# Substitutions in an antibody Fv against a bacterial glyoxalase

The target, a bacterial glyoxalase: MMKIDHVAIIVDDPEAAAKWYIEKFGAELIYADSTWAFIEFENVKLAFVVKGQHPTHLAFETTQFAEDDRVKKHRDGSESVYRRDPWGNFYELIRYNE

The starting Fv, with heavy (HC) and light (LC) chains each numbered sequentially: VH: EVQLVESGGGLVQPGKSLKLSCEASGFNMIHFDLHWVRQAPGRGLESVAYIGEVSSDTKYADAVKGRFTVSRDNAKNLLFLQMNILKSEDTAMYYCAREIWNILYWGQGTMVTVSS VL: DIQMTQSPSSLPASLGDRVTINCQASQDIRDNLNWYQQKPGKAPKLLIYYAEFLKDGVPSRFSGSGSGRDSSFTISSLESEDIGSYYCQQGRESLVTFGPGTKLEIK

Predicted structure:
Amino acid sequence: MMKIDHVAIIVDDPEAAAKWYIEKFGAELIYADSTWAFIEFENVKLAFVVKGQHPTHLAFETTQFAEDDRVKKHRDGSESVYRRDPWGNFYELIRYNE
Amino acid sequence: EVQLVESGGGLVQPGKSLKLSCEASGFNMIHFDLHWVRQAPGRGLESVAYIGEVSSDTKYADAVKGRFTVSRDNAKNLLFLQMNILKSEDTAMYYCAREIWNILYWGQGTMVTVSS
Amino acid sequence: DIQMTQSPSSLPASLGDRVTINCQASQDIRDNLNWYQQKPGKAPKLLIYYAEFLKDGVPSRFSGSGSGRDSSFTISSLESEDIGSYYCQQGRESLVTFGPGTKLEIK
């Protein structure tokens, strides 16, 4: 059973959106700049992305990728695969290396 | 406003070196895979180099392996292409591009002419 | 490396024509294929991503389809502003590759 790692939603001001959600609901800040932000609730993370740079998406935590996946390496040591579902929604598979 | 601006092109003799720069603005380059793509006059698009979020994750087209080196300076929001041992076939417009979800977003290019 | 082919290389067409450009990959790329338009002297611009989705602001006369190794791009009714070169691009590998291009001209 896979775990939802995060949800990304589009906003015009990621830094302001992160502050608003933290003040409103009590999340912890992971990262923010003018192009994207990332906050953490007890059970899930919420990403704020700008239109035209990142699509809205769900991200699912995994330990394994398909043999033919294009694996993207991130600076924090995590790895991602980017896909679409059969209905055209974007989703991400993310693996943390620990 | 998101922009990529290439610079450092010009006329250079065969066998010489040239370093291209690409300055990003309106986004933090650190979060993206980046590319150099070239287009010879009247010809199609040809990938030259790739660099991942992890700066050691690089790939090169066969035509430039051993001669070109891609690098990035995330603190300055700069991407570089060091071009050594230039050949006439390297004459092209050089574009930098950022990659989002396997899609490229392009700068305006800088022209490199290799001629004696 | 994944090699991309594209046909036709040159496409003279009349205003109002339906035009179709085909792209073929040397191996399975799923839907990881993008279409770019390039005007003379300008950088390429994205039209279609992931084989079939229009970038915001792209007119609905543009469409794309395909999966696996074969993809196509269609303009349902050619307009004068559609003159230019069209490139497919695979995103299945880190070092991306492009089709050789199709030059679309009004005859």

Every binding verdict here comes from computed assessment of predicted structures, with nothing measured.

## Trial 1: HC Phe32Leu and LC Arg92Gln

In the starting design, our first incumbent, HC Phe32 in CDR-H1 grazes target Gln53 and His54. LC Arg92 in CDR-L3 rests against target Asp68 and hydrogen-bonds to its backbone. Does the version with leucine and glutamine have improved predicted binding?

Yes, predicted binding improves, and this becomes the incumbent. HC Leu32 packs against target Gln53, LC Gln92 keeps the backbone bond, and HC Asn28 gains contacts with target Thr35 and Gln53. CDR-H1 may sit more snugly, but neither substitution can take the credit alone.

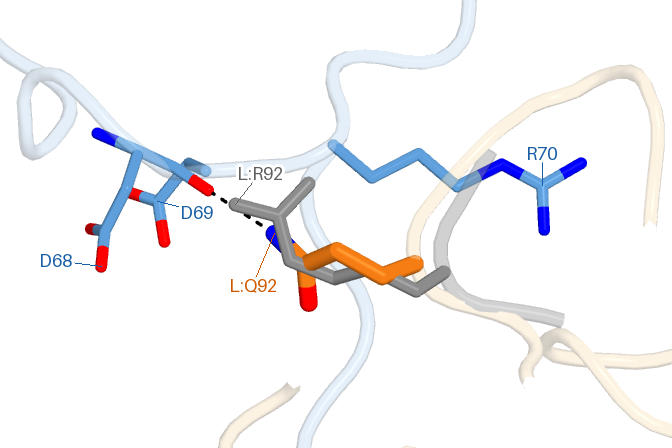
LC Arg92Gln beside target Asp68, Asp69 and Arg70, with the old side chain gray, the new one orange and target residues blue. The close-ups each come from a single predicted structure, whose polar contacts are dashed; the description keeps to bonds found in a majority of the models.

## Trial 2: HC Ile30Val and HC Val54Leu

HC Ile30 in CDR-H1 lies against target Arg75, and HC Val54 in CDR-H2 against target Lys73. Tighter or looser binding after shortening the first and lengthening the second?

Looser, the prediction says. HC Val30 still meets target Arg75, while HC Leu54 leaves target Lys73 for that same arginine. The original pair may fit these long side chains better, though the two effects cannot be separated.

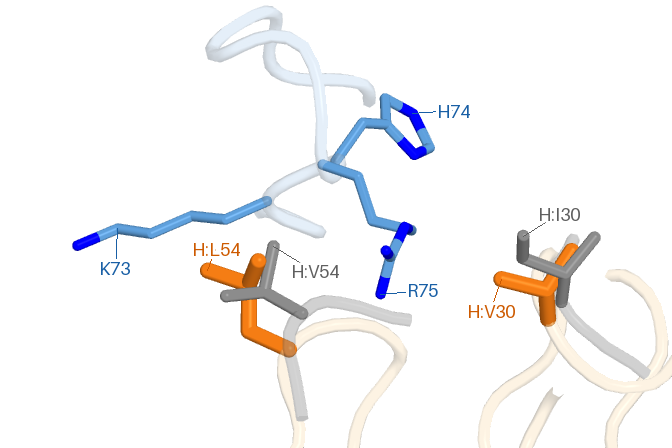
HC Val54Leu and Ile30Val with target Lys73, His74 and Arg75.

## Trial 3: HC Phe27Thr and HC Tyr50Trp

HC Phe27 in CDR-H1 brushes target Gln53, and HC Tyr50 in CDR-H2 only just reaches target Arg70. What is the expected outcome of threonine and tryptophan here?

Probably unchanged binding, so the incumbent stays. HC Thr27 hydrogen-bonds to target Gln53, but HC Leu32 loses its packing there, and HC Trp50 remains peripheral. The gain and loss may cancel.

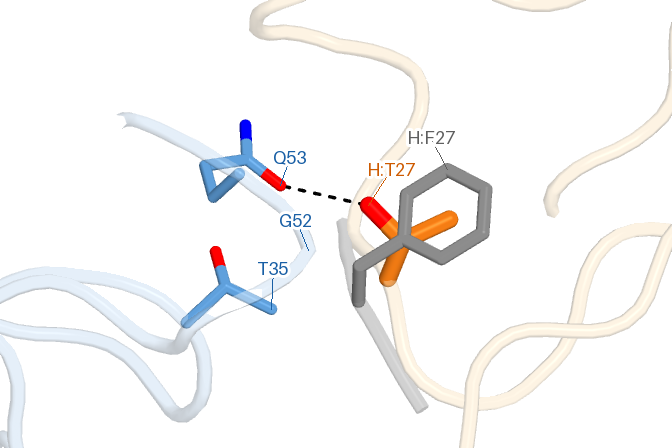
HC Phe27Thr with target Thr35, Gly52 and Gln53.

## Trial 4: HC Tyr50Lys

This substitution puts a positive charge where HC Tyr50 skims target Arg70. True or false: it strengthens predicted binding.

False; predicted binding is essentially unchanged, and tyrosine stays. HC Lys50 makes no lasting target contact. Target Lys72 trades a salt bridge with HC Glu99 for one with HC Glu53. The new lysine probably lies too far out to matter much.

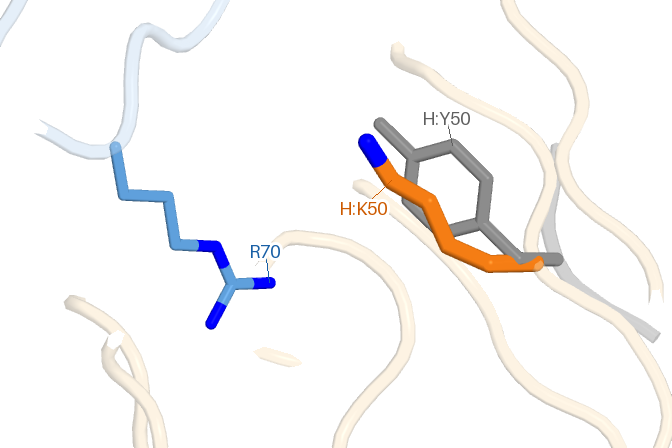
HC Tyr50Lys with target Arg70.

## Trial 5: LC Glu93Arg

LC Glu93 in CDR-L3 has only glancing contact with target Arg70. If arginine here were the only difference from the incumbent, would predicted binding remain the same?

Yes, it is predicted to stay about the same, and the substitution is dropped. LC Arg93 is just as marginal. Tolerance of a charge reversal suggests that this side chain contributes little.

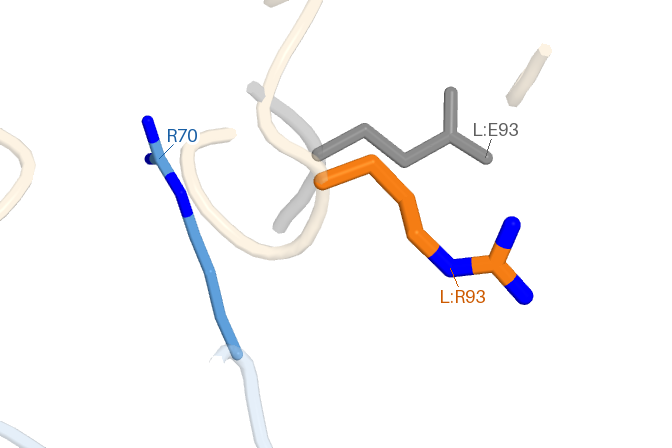
LC Glu93Arg with target Arg70.

## Trial 6: HC Trp101Phe

HC Trp101 in CDR-H3 nestles among target Pro55, His57, Tyr82, Phe90, Tyr91 and Glu92, and hydrogen-bonds to target His54. Compared with the incumbent, does the phenylalanine version have improved predicted binding?

Yes, predicted binding improves, giving a new incumbent. HC Phe101 gives up the hydrogen bond and the contact with target Glu92, but packs against target His54 and keeps the other neighbours. This largely aromatic pocket seems to accommodate the smaller ring better, without needing the indole's hydrogen bond.

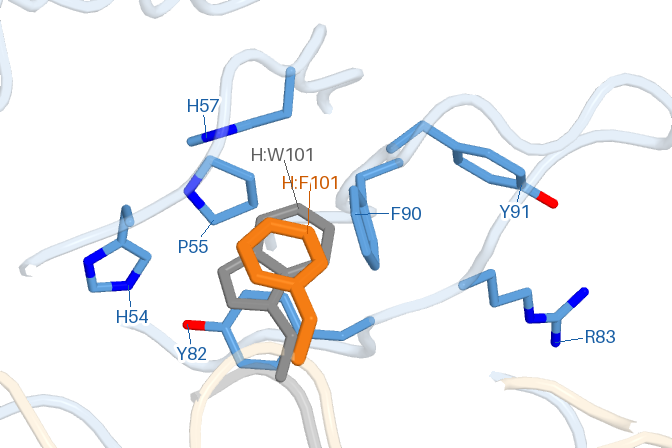
HC Trp101Phe with target His54, Pro55, His57, Tyr82, Phe90 and Tyr91.

## Trial 7: LC Asn32Tyr

LC Asn32 in CDR-L1 has no consistent partner on the target. Tighter or looser binding with the larger tyrosine?

Neither, really, in the prediction, so asparagine stays. LC Tyr32 reaches target Arg70, but HC His31 loses contacts with target Tyr31, Asp33 and Gln53. A gain on one side of the interface may be offset on the other.

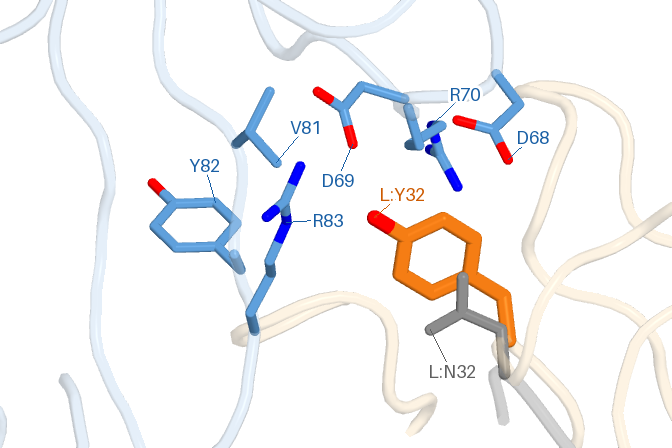
LC Asn32Tyr with target Asp69, Arg70 and Tyr82.

## Trial 8: HC Val54Pro

HC Val54 leans on target Lys73. What is the expected outcome of placing proline in this loop?

Probably diminished binding. HC Pro54 touches both target Lys73 and His74, yet HC Glu53 stops packing against target Arg75, and LC Glu52 loses its salt bridge to target Arg84. Proline restricts the backbone and may hold CDR-H2 in a less suitable shape.

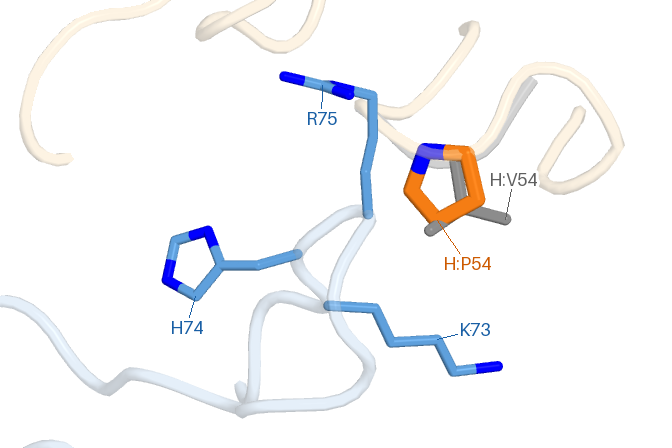
HC Val54Pro with target Lys73, His74 and Arg75.

## Trial 9: LC Asn32Tyr and LC Glu52Asp

LC Asn32 lacks a regular target contact, while LC Glu52 in CDR-L2 forms a salt bridge with target Arg84. True or false: tyrosine and aspartate together strengthen predicted binding.

False; computed binding is essentially unchanged, and neither is kept. LC Tyr32 meets target Arg70 and hydrogen-bonds to the backbone of target Tyr82, and LC Asp52 preserves the bridge. HC Arg98 loses its bond to the backbone of target Gly52, perhaps offsetting the additions.

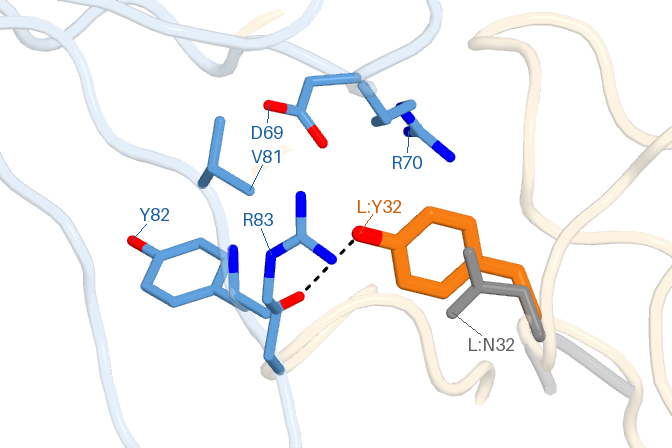
LC Asn32Tyr with target Arg70, Val81 and Tyr82.

## Trial 10: HC Arg98Thr and LC Tyr50Glu

HC Arg98 in CDR-H3 hydrogen-bonds to the backbone of target Gly52. LC Tyr50 in CDR-L2 lies against target Arg83 and Arg84. If threonine and glutamate were the only differences from the incumbent, would predicted binding remain the same?

No, it is predicted to decrease. HC Thr98 has no stable contact, and HC Asn28 loses bonds to target Thr35 and Gln53. LC Glu50 gains a salt bridge to target Arg84 but leaves target Arg83. The charge pair apparently cannot repay these losses, though either substitution could be responsible.

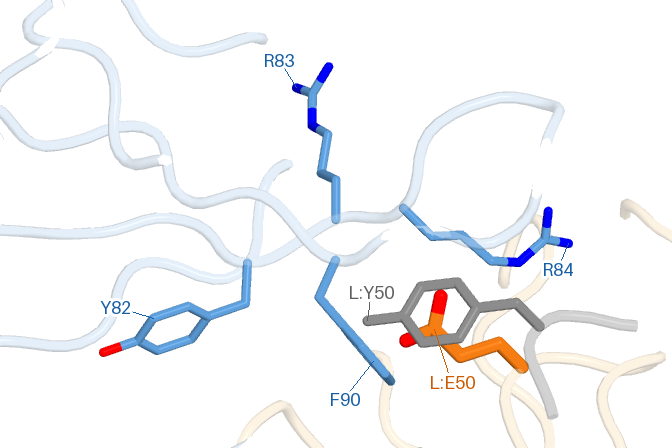
LC Tyr50Glu with target Tyr82, Arg83, Arg84 and Phe90.

## Trial 11: HC Glu53Val

HC Glu53 in CDR-H2 sits against target His74 and Arg75, hydrogen-bonding to the histidine and to the arginine's backbone. Does the valine version improve on the incumbent's predicted binding?

No, predicted binding declines. HC Val53 retains only the packing against target Arg75. A short, nonpolar side chain cannot replace glutamate's hydrogen bonds, which likely explains the drop.

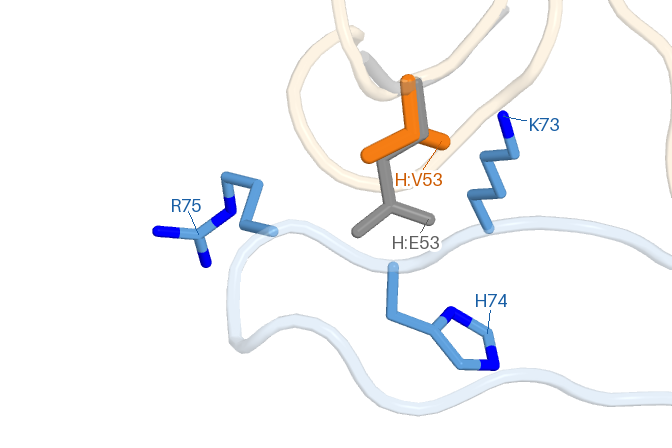
HC Glu53Val with target Lys73, His74 and Arg75.

## Trial 12: HC Phe27Ile and HC Tyr50Gly

In this incumbent, HC Phe27 rests on target Gln53, while HC Tyr50 hardly reaches target Arg70. Tighter or looser binding with isoleucine and glycine?

Tighter, by prediction, and both join the incumbent. HC Ile27 covers target Gly52 as well as Gln53, while HC Gly50 makes no persistent contact. HC Asn102 gains a hydrogen bond to target Lys72, although CDR-H2 loses contacts with target Lys73 and Arg75. Branched isoleucine may fit better than a flat ring, but this pair alone cannot show that.

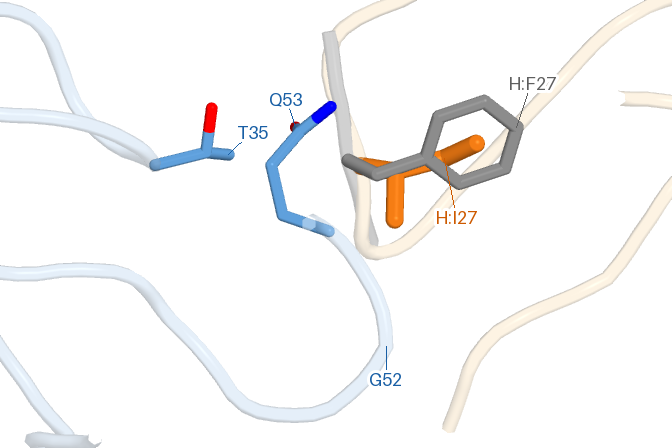
HC Phe27Ile with target Thr35, Gly52 and Gln53.

## Trial 13: HC Ile27Phe and HC Ser56Asp

HC Ile27 spans target Gly52 and Gln53, and HC Ser56 in CDR-H2 has no settled partner. What is the expected outcome of restoring phenylalanine while adding aspartate?

Probably diminished binding. HC Phe27 keeps only target Gln53, and HC Asp56 finds no partner either. HC Asn28 loses its bond to target Thr35, and HC His31 parts from target Tyr31 and Asp33. These losses point toward CDR-H1, without excluding a cost from the aspartate.

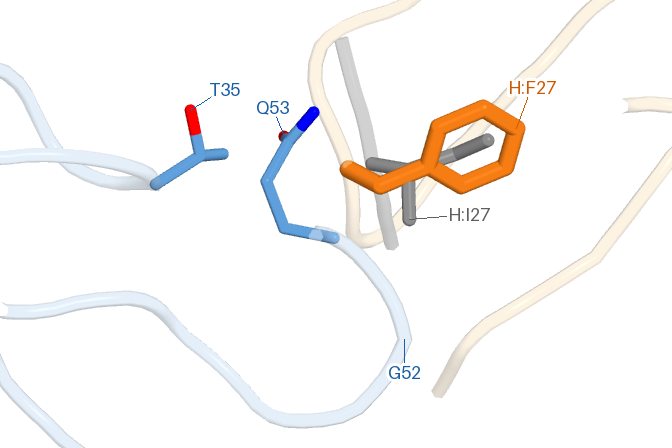
HC Ile27Phe with target Thr35, Gly52 and Gln53.

## Trial 14: LC Asn32Tyr and LC Glu52Asp

In the present incumbent, neither LC Asn32 nor LC Glu52 reliably touches the target. True or false: tyrosine and aspartate strengthen predicted binding in this setting.

False; modelled binding is essentially unchanged, and the incumbent stands. LC Tyr32 bonds to the backbone of target Tyr82, and LC Asp52 bridges to target Arg84. However, target Lys72 loses its links to HC Asp33, Glu99 and Asn102, so the polar gains and losses plausibly balance.

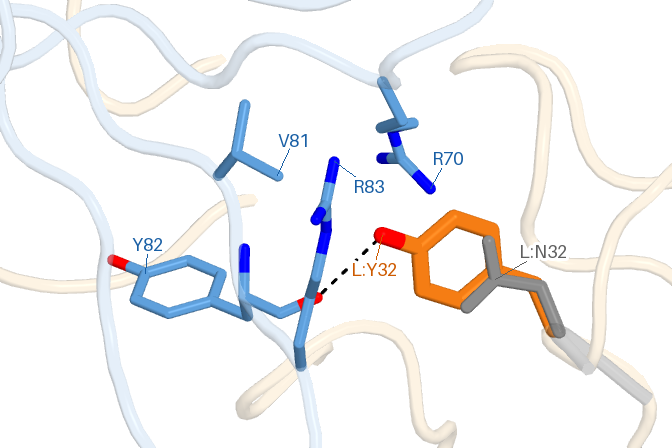
LC Asn32Tyr with target Arg70, Tyr82 and Arg83.

## Trial 15: HC Ile27Gly

Glycine removes the side chain that HC Ile27 lays across target Gly52 and Gln53. If this were the only difference from the incumbent, would predicted binding remain the same?

No, it is predicted to fall sharply. HC Gly27 merely brushes target Thr35 and Gln53. HC Asn28 loses its bond to target Asp33, and HC His31 its packing against target Gln53. Lost bulk and added flexibility probably combine to unsettle CDR-H1.

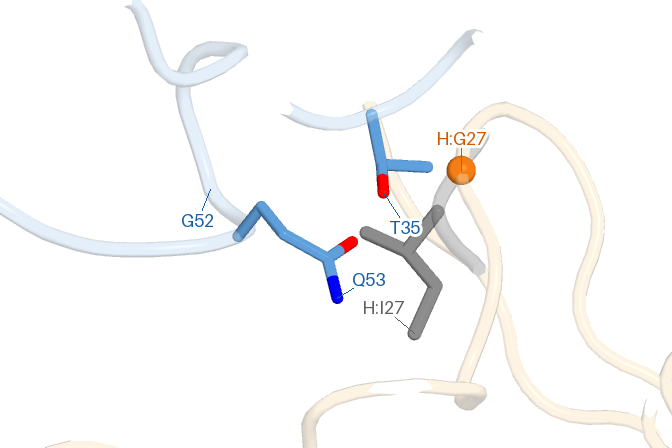
HC Ile27Gly with target Thr35, Gly52 and Gln53.

## Trial 16: HC Ile27Phe

HC Ile27, in contact with target Gly52 and Gln53, now returns to phenylalanine with no accompanying substitution. Does this version have improved predicted binding over the incumbent?

No, predicted binding declines. HC Phe27 misses target Gly52, and HC Asn28 and His31 suffer the same losses as in trial 13. Because HC Gly50 is present in both designs, this isolates a benefit from isoleucine, probably through closer fit and better placement of its neighbours.

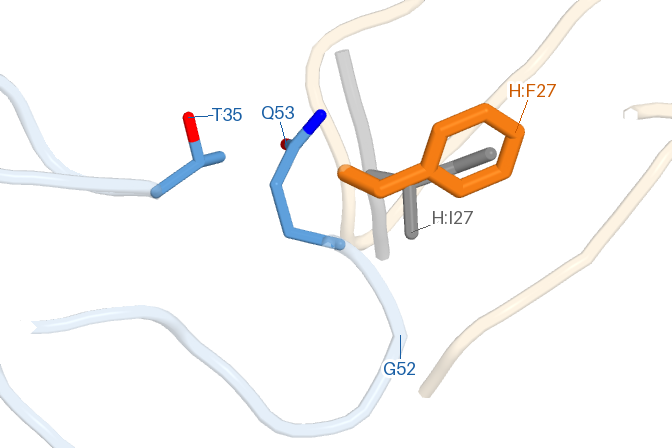
HC Ile27Phe beside target Thr35, Gly52 and Gln53.

## The resulting design

The best design is the incumbent from trial 12, carrying HC Phe27Ile, Phe32Leu, Tyr50Gly and Trp101Phe, plus LC Arg92Gln. Its predicted binding is far better than the starting design's, and its interface is modelled with moderate confidence.

Its sequence: VH: EVQLVESGGGLVQPGKSLKLSCEASGINMIHLDLHWVRQAPGRGLESVAGIGEVSSDTKYADAVKGRFTVSRDNAKNLLFLQMNILKSEDTAMYYCAREIFNILYWGQGTMVTVSS VL: DIQMTQSPSSLPASLGDRVTINCQASQDIRDNLNWYQQKPGKAPKLLIYYAEFLKDGVPSRFSGSGSGRDSSFTISSLESEDIGSYYCQQGQESLVTFGPGTKLEIK

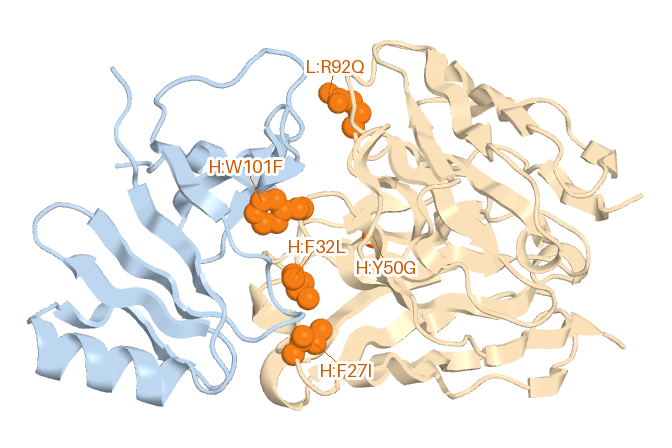
The whole complex, with the target pale blue, the binder pale orange and side chains that differ from the start as orange spheres.

## What this target wants from a binder

The predictions favor hydrophobic side chains of well-matched size at two positions. At HC 101, phenylalanine beats tryptophan in the pocket lined by target His54, Pro55, His57, Tyr82 and Phe90. At HC 27, isoleucine against target Gly52 and Gln53 beats phenylalanine and far outdoes glycine.

They also favor glutamate over valine at HC 53, where it hydrogen-bonds to target His74. Other modelled contacts are never varied: HC Asp33 and Glu99 pair with the basic patch of target Arg70 and Lys72, LC Arg30 pairs with target Asp68 and Asp69, and HC Asn28 and His31 bond to target Asp33. Aromatic LC Tyr49, Tyr50 and Phe53 gather around target Arg84.

The predictions argue against proline at HC 54, against HC Val30 combined with Leu54, and against HC Thr98 combined with LC Glu50. Substitutions at LC 32, 52 and 93, like lysine at HC 50, make little computed difference. An added contact at these edges tends to come with a loss elsewhere, so the predictions favor refining the fit of CDR-H1 and CDR-H3 while keeping the polar contacts around them.